# Editing a nanobody against the toxin RelE

The target was the addiction module toxin RelE: MVTYNQTMRIIAKSRLKKYWETPGNEHLKSYLSEWYHFCEKQIWRTPQEVKDTLRNASIIASNRVIFNIKGNDYRIICAMDYPRLAMFIKFVGTHKEYDRVNASEVEND

The starting binder was a nanobody (VHH): EVQLLESGGGLVQPGGSLRLSCAASGFSISDYAMSWVRQAPGKGPEWVSGIMVFDGITYYARSVKGRFTISRDNSKNTLYLQMNSLRAEDTAVYYCARSIYDIDDDDPFRTFDYRGQGTLVTVSS

A model of the two together, with the target as the first chain:
């Protein structure tokens, strides 16, 4: 088997595109695109490696990471599959949108 | 109504220094990758330097690396280029440019949607 460097696989880029294509969010395109490519180049096998790379990230239960974007104005929540070097975008939104959705979804889980 | 207004150009001797400013309006400079592009007389545009929005990392063309420093002040919505150890070949009109970043392409400095009118820098004895 040929050894090759695998980096993070992010599923899915379309969640970011949909968010900035929403009227009023166009100014986020550059930032979210940079975030995506930055993460795509990383090898994160543990939550600590995420924190070492992005100190403002929050590690929460259920292998989830909150990436704080433009300070604390926006959040991206990913479900992490560390063994497979994959991360699944579950939420993109403002801090207030996150609080509303998180409260609703916690009750259903 | 995006506007970019460059200033700070002038005549300077070889080895001298200048600081260029680019005042942005109609958008927040903290939302976009930004660049300096220059155009010497009779030549095409040349990318000089850029600054990323996510992590603030700066990039430089090989011809200016170690001599020029890009920076921004988000509170003043202004981009800067500090130019040191100037040479005759640095003579050009310098433009501030706002980058279009395509998530399907990993080069944030490939394409620009706005630039200013430019400021002339002349390096001559």
């Amino acid at each position: 088997m040929v050894t090759y460097n695998q980096t993070m696989r992010i599923i899915a880029k379309s969640r970011l595109k949909k968010y900035w294509e929403t009227p009023g969010n166009e100014h986020l395109k550059s930032y979210l695109s940079e975030w995506y490519h930055f993460c795509e180049k990383q090898i994160w096998r543990t939550p600590q490696e995420v924190k070492d790379t992005l100190r403002n990230a929050s590690i929460i239960a259920s292998n989830r990471v909150i990436f704080n974007i433009k300070g604390n104005d926006y959040r991206i929540i990913c479900a992490m599959d560390y063994p497979r070097l994959a991360m699944f975008i579950k939420f993109v939104g403002t801090h207030k949108e996150y609080d509303r959705v998180n409260a609703s979804e916690v009750e259903n889980d | 109504e995006v506007q970019l207004l460059e200033s700070g150009g002038g005549l300077v001797q070889p080895g001298g220094s200048l600081r260029l400013s680019c005042a942005a309006s109609g958008f927040s400079i903290s939302d976009y990758a930004m660049s300096w592009v220059r155009q010497a007389p009779g030549k095409g545009p040349e990318w000089v330097s850029g600054i990323m929005v996510f992590d603030g990392i700066t990039y430089y063309a090989r011809s200016v690396k170690g001599r020029f420093t890009i920076s921004r002040d988000n509170s003043k919505n202004t981009l800067y280029l500090q130019m040191n150890s100037l040479r005759a070949e640095d003579t050009a009109v310098y433009y501030c440019a706002r980058s279009i970043y395509d998530i399907d392409d990993d080069d944030p400095f490939r394409t620009f949607d706005y630039r200013g009118q430019g400021t002339l820098v002349t390096v001559s004895s």

Residues are numbered sequentially along each chain, not by an antibody scheme. The site on RelE was mostly helical. It combined aromatic and aliphatic residues (Trp20, Tyr31, Trp35, Phe38, Leu54) with polar ones (His27, Ser30, Ser33, Glu34, His37) and lysines (Lys13, Lys29, Lys41, Lys70).

All structures and changes in binding were predicted by computation, and none was measured. Each mutant was built on and compared with the working design, the best one up to that point.

## Tyr32→Gly, Asp55→Ile and Tyr101→Lys

Binder Tyr32 grazed target Glu26, His27 and Ser30, Asp55 lay near target Glu34, and Tyr101 rested against target Ser33, Glu34 and His37. Predicted binding deteriorated after these edits. The mutant could not be placed reliably on RelE, and no single edit could be blamed.

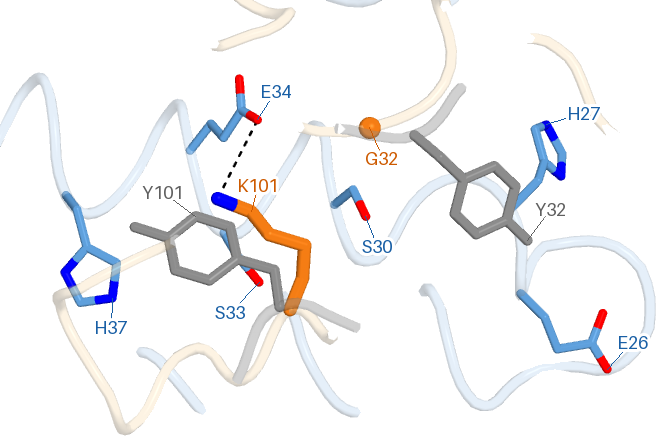
Tyr101→Lys and Tyr32→Gly are shown with old side chains in gray, new ones in orange, and target residues including His27, Glu34 and His37 in blue. Throughout, dashed lines are the polar contacts of just the one model drawn; the text follows the consensus of the predictions, so the two can differ.

## Ser30→Thr, Val53→Leu and Asp104→Ser

Binder Ser30 brushed target Lys70, Val53 sat against target Ser30, Tyr31 and Glu34, and Asp104 formed salt bridges with target Lys13 and Lys17. Computed affinity decreased relative to the working design. No dependable model of the complex emerged to show why.

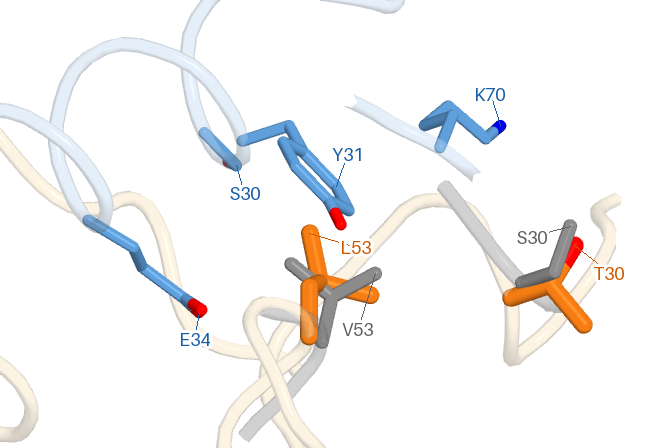
Val53→Leu and Ser30→Thr are shown with target Ser30, Tyr31, Glu34 and Lys70.

## Val53→Tyr

Besides its packing, Val53 in the binder's CDR2 loop made a backbone hydrogen bond to target Glu34. Tyrosine here made predicted binding weaker. The binding geometry was uncertain, but the ring may have been too large for the space valine occupied.

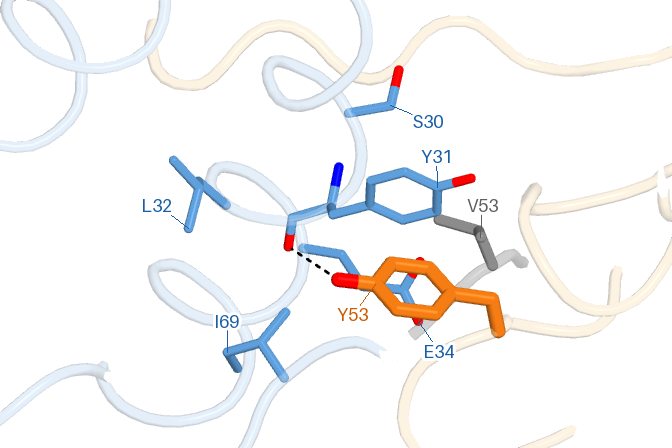
Val53→Tyr is shown with target Ser30, Tyr31, Leu32, Glu34 and Ile69.

## Asp55→Leu

Binder Asp55, in CDR2, held its negative charge close to that of target Glu34. With leucine, the nanobody was predicted to bind better, and this mutant became the working design. Leu55 packed against target Phe38 and Leu54, so the edit probably both relieved repulsion and added hydrophobic contact. The chemically similar isoleucine had been tried only alongside other edits, which could have masked a benefit.

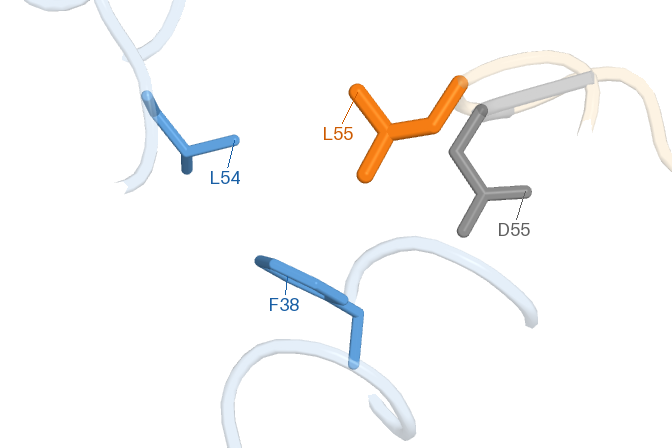
Asp55→Leu is shown with target Phe38 and Leu54.

## Asp106→Leu

In the working design, Asp106 of CDR3 had no lasting contact with RelE. Leucine was computed to be a probably neutral change and was not kept. It only skimmed target His37, apparently burying too little surface to matter.

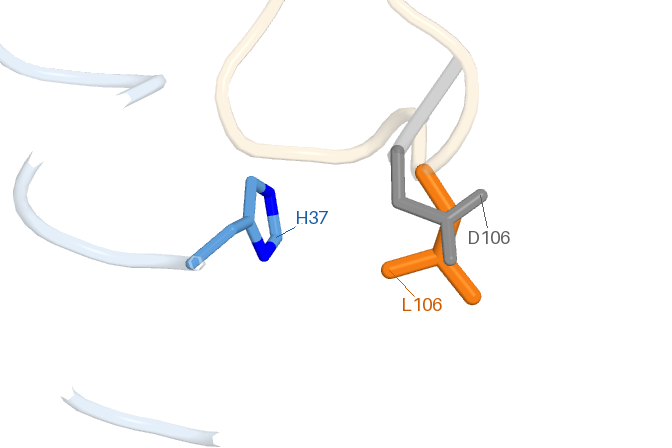
Asp106→Leu is shown with target His37.

## Phe54→Gly, Tyr101→Asn and Asp105→Ser

Binder Phe54 nestled among target Tyr31, Glu34, Trp35, Phe38 and Leu54. Binder Tyr101 lay along target Ser33, Glu34 and His37, while Asp105 just reached that histidine. Modelled binding deteriorated sharply, and no credible bound arrangement was found. Losing the aromatic rings was a plausible cause, though this mutant could not separate the edits.

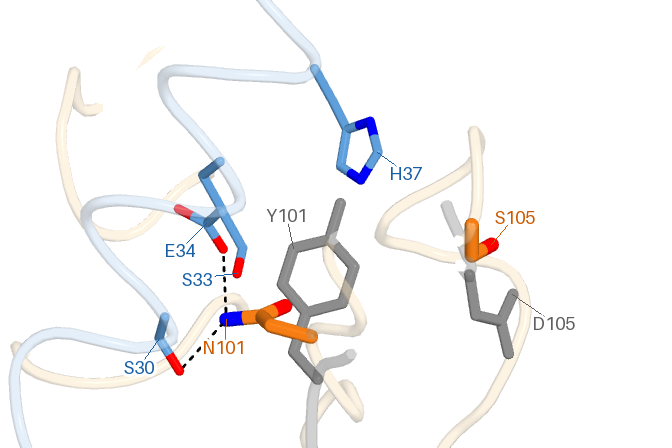
Tyr101→Asn and Asp105→Ser are shown with target Ser30, Ser33, Glu34 and His37.

## Phe54→His

This edit changed only binder Phe54, which occupied that largely hydrophobic patch and made a backbone hydrogen bond to target Glu34. Predicted affinity fell far below that of the working design. The new contacts could not be trusted, but histidine's smaller, more polar ring was probably a poor match for the patch.

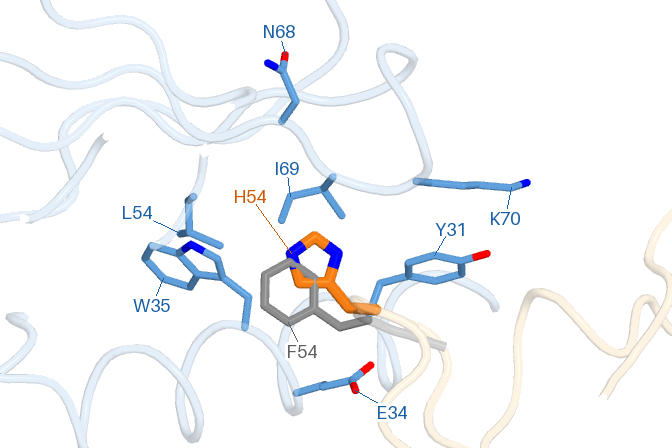
Phe54→His is shown with target residues including Tyr31, Glu34, Trp35 and Leu54.

## Asp31→Gly

Binder Asp31, in CDR1, leaned on target His27 and formed a salt bridge with target Lys70. Glycine made computed binding weaker. It touched target His27, Ser30 and Tyr31 only lightly. Binder Ser30 gained a backbone hydrogen bond to target Tyr31, while binder Phe54 lost its packing on that residue. The new bond apparently could not repay the lost salt bridge and packing.

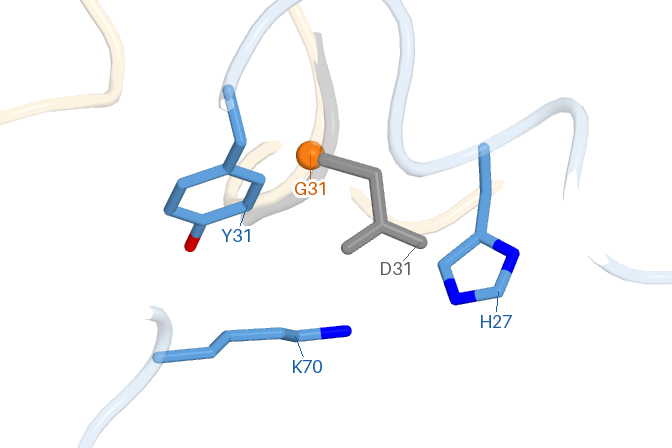
Asp31→Gly is shown with target His27, Tyr31 and Lys70.

## Asp104→Glu

Binder Asp104, in CDR3, paired with target Lys13 and Lys17. The glutamate mutant was expected to bind about as well, so aspartate stayed. Glu104 kept the same salt bridges, suggesting that the flexible lysines could accommodate either length of acidic side chain.

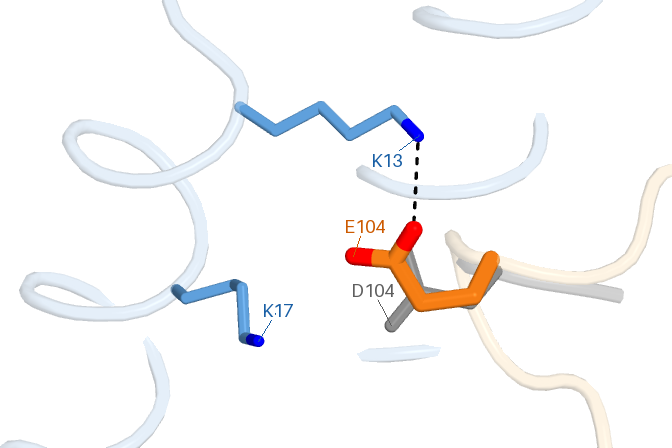
Asp104→Glu is shown with target Lys13 and Lys17.

## Ile100→Asp

Binder Ile100, in CDR3, made no consistent contact with the target. The prediction marked the aspartate mutant as probably a better binder, and it became the working design. Asp100 lightly touched target Lys29, and binder Asp105 gained a backbone hydrogen bond to target His37. An acid near the lysine may have supplied attraction and helped the loop settle.

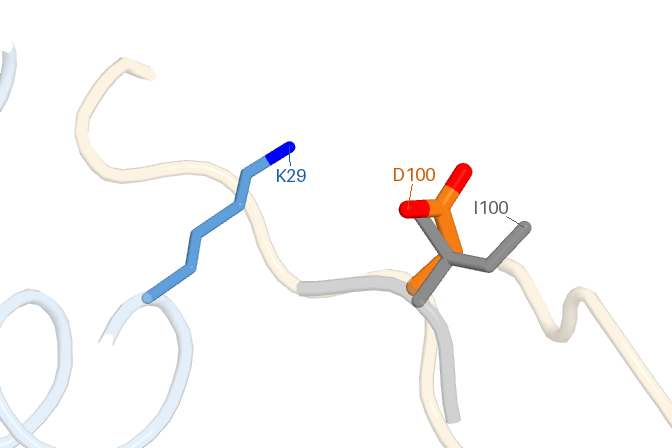
Ile100→Asp is shown with target Lys29.

## Asp102→Leu

Binder Asp102, in CDR3, made glancing contact with target Lys29, Ser33 and His37. Predicted binding deteriorated after the change to leucine. Leu102 still grazed target Lys29 and His37 but no longer Ser33, and binder Asp100 gained a salt bridge with target Lys29. These contacts did not clearly explain the decline, although leucine may have been ill suited to such polar surroundings.

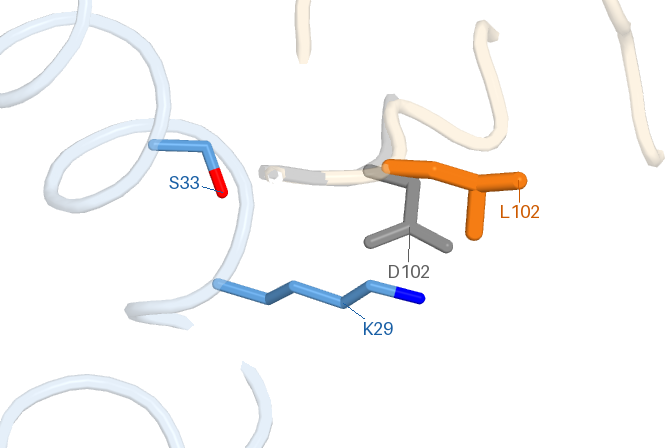
Asp102→Leu is shown with target Lys29 and Ser33.

## Ser28→Thr, Met52→Gly and Ser99→His

Binder Met52, in CDR2, pressed against target Glu34, whereas Ser28 in CDR1 and Ser99 in CDR3 had no stable partner on RelE. Computed affinity roughly matched that of the working design, and the mutant was set aside.

Gly52 scarcely reached target Glu34, His99 brushed target Ser30, and Thr28 remained unengaged. Binder Val53 gained packing on target Ser30, and binder Asp100 gained packing and a salt bridge with target Lys29. Gains and losses may have cancelled.

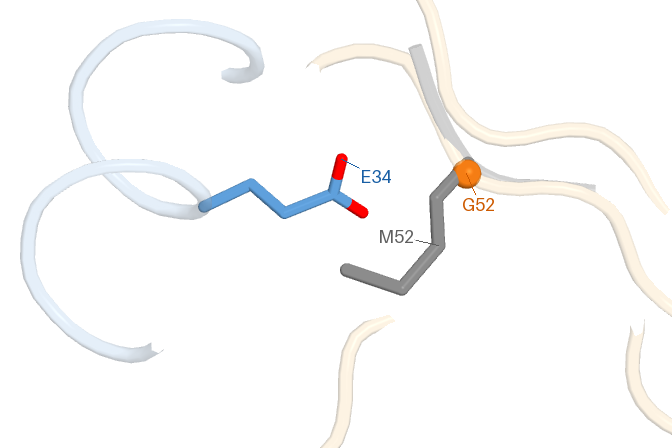
Met52→Gly is shown with target Glu34.

## Val53→Arg

Binder Val53 now rested on target Tyr31 and retained its backbone hydrogen bond to target Glu34. Arginine made predicted binding much weaker and left the complex poorly defined. Together with the tyrosine mutant and the leucine-containing one, this suggested limited room, even for a positive charge near a glutamate.

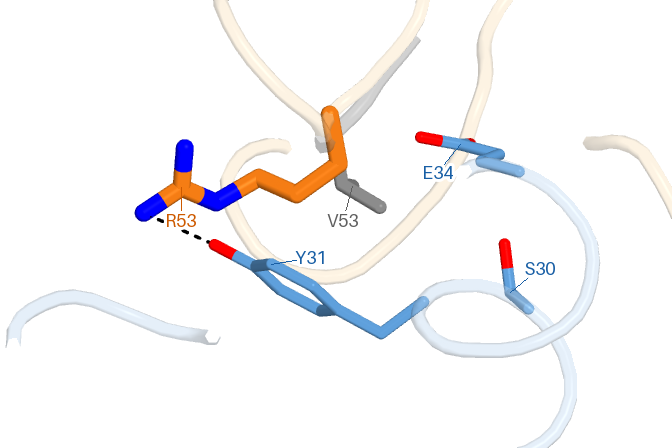
Val53→Arg is shown with target Ser30, Tyr31 and Glu34.

## Met52→Leu, Ser99→His and Phe112→Ile

Binder Met52 lay against target Glu34, while Ser99 and Phe112 in CDR3 lacked persistent target contacts. Together, the edits were predicted to make the nanobody bind better, and all were carried into the working design.

Leu52 still packed against target Glu34, His99 grazed target Ser30, and Ile112 found no regular partner. Binder Ile57 gained packing on target Phe38. Binder Tyr101 left target Glu34, packed against target Trp20 and hydrogen-bonded to target Lys13, while binder Ile103 lost packing on target Lys13 and Leu16. The benefit may have come from this rearrangement, but no individual edit could be credited.

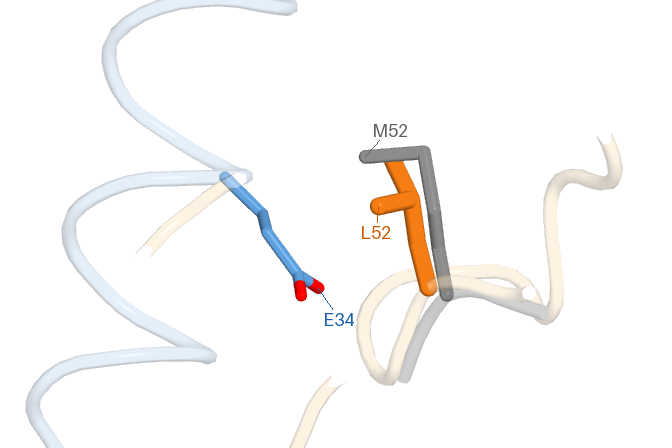
Met52→Leu is shown with target Glu34.

## Phe54→Asp

Binder Phe54 still sat among target Tyr31, Glu34, Trp35, Phe38 and Leu54. By prediction, the aspartate mutant was probably a far worse binder, and it had no convincing placement on RelE. The edit likely stripped away hydrophobic packing while bringing a repelling charge near target Glu34.

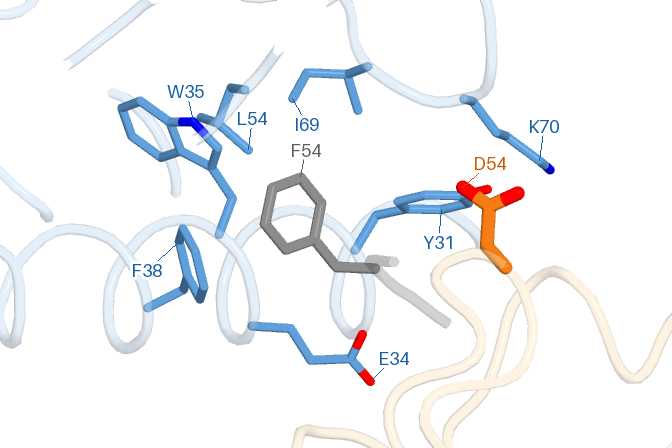
Phe54→Asp is laid onto the earlier design's pose, with target residues including Tyr31, Glu34, Trp35 and Phe38.

## Asp100→Thr

Binder Asp100 was in light contact with target Lys29 and Ser30. Modelled binding deteriorated greatly with threonine. Thr100 kept those light contacts, but binder Tyr101 lost its hydrogen bond to target Lys13 and its packing on target Trp20. Binder Asp102 also lost a backbone hydrogen bond to target Ser33. Since aspartate outperformed both isoleucine and threonine, its charge probably helped position CDR3.

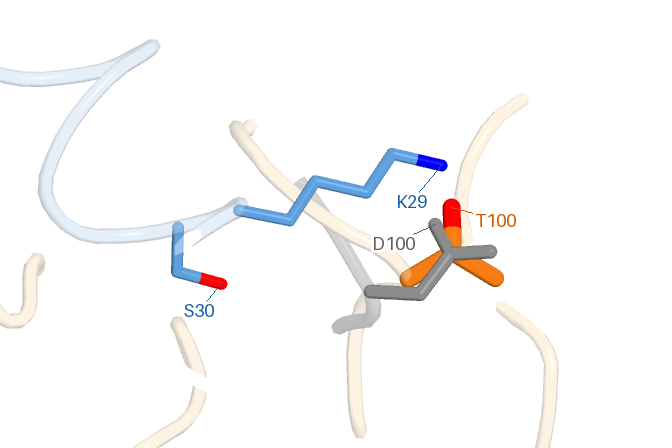
Asp100→Thr is shown with target Lys29 and Ser30.

## The final design

The best design overall carried Met52→Leu, Asp55→Leu, Ser99→His, Ile100→Asp and Phe112→Ile: EVQLLESGGGLVQPGGSLRLSCAASGFSISDYAMSWVRQAPGKGPEWVSGILVFLGITYYARSVKGRFTISRDNSKNTLYLQMNSLRAEDTAVYYCARHDYDIDDDDPFRTIDYRGQGTLVTVSS

It was predicted to bind far better than the starting nanobody, with moderate confidence in the modelled interface.

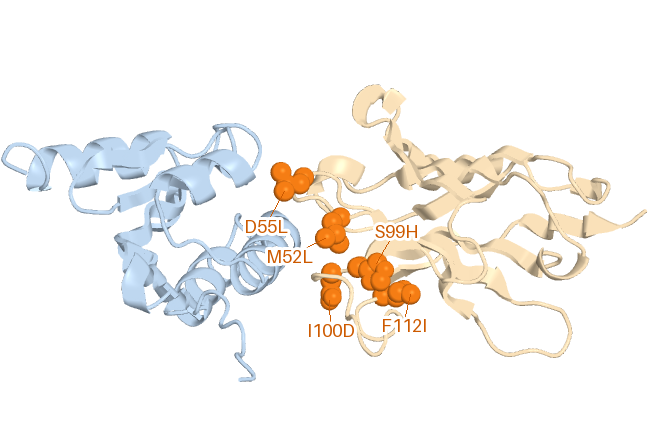
The whole final complex is shown with the target in pale blue, the binder in pale orange, and side chains that differ from the start as orange spheres.

## What RelE wants from a binder

The predictions favored a hydrophobic CDR2, with binder Phe54 in the patch formed by target Tyr31, Trp35, Phe38 and Leu54. They preferred a compact valine at binder position 53 and leucine over an acid at 55. Larger side chains at 53 and polar or charged ones at 54 were the choices to avoid.

Around this core, they favored binder acids near target lysines: Asp31 by target Lys70, and Asp100 by target Lys29, despite its slight direct contact. Aspartate was also preferred to leucine at binder position 102, where it ultimately hydrogen-bonded to target Ser33 and His37. Binder Tyr101 supplied aromatic packing and a hydrogen bond, and Asp105 a salt bridge with target Lys41, though neither was edited alone. Glutamate at binder position 104 and leucine at 106 were tolerated but offered no predicted gain.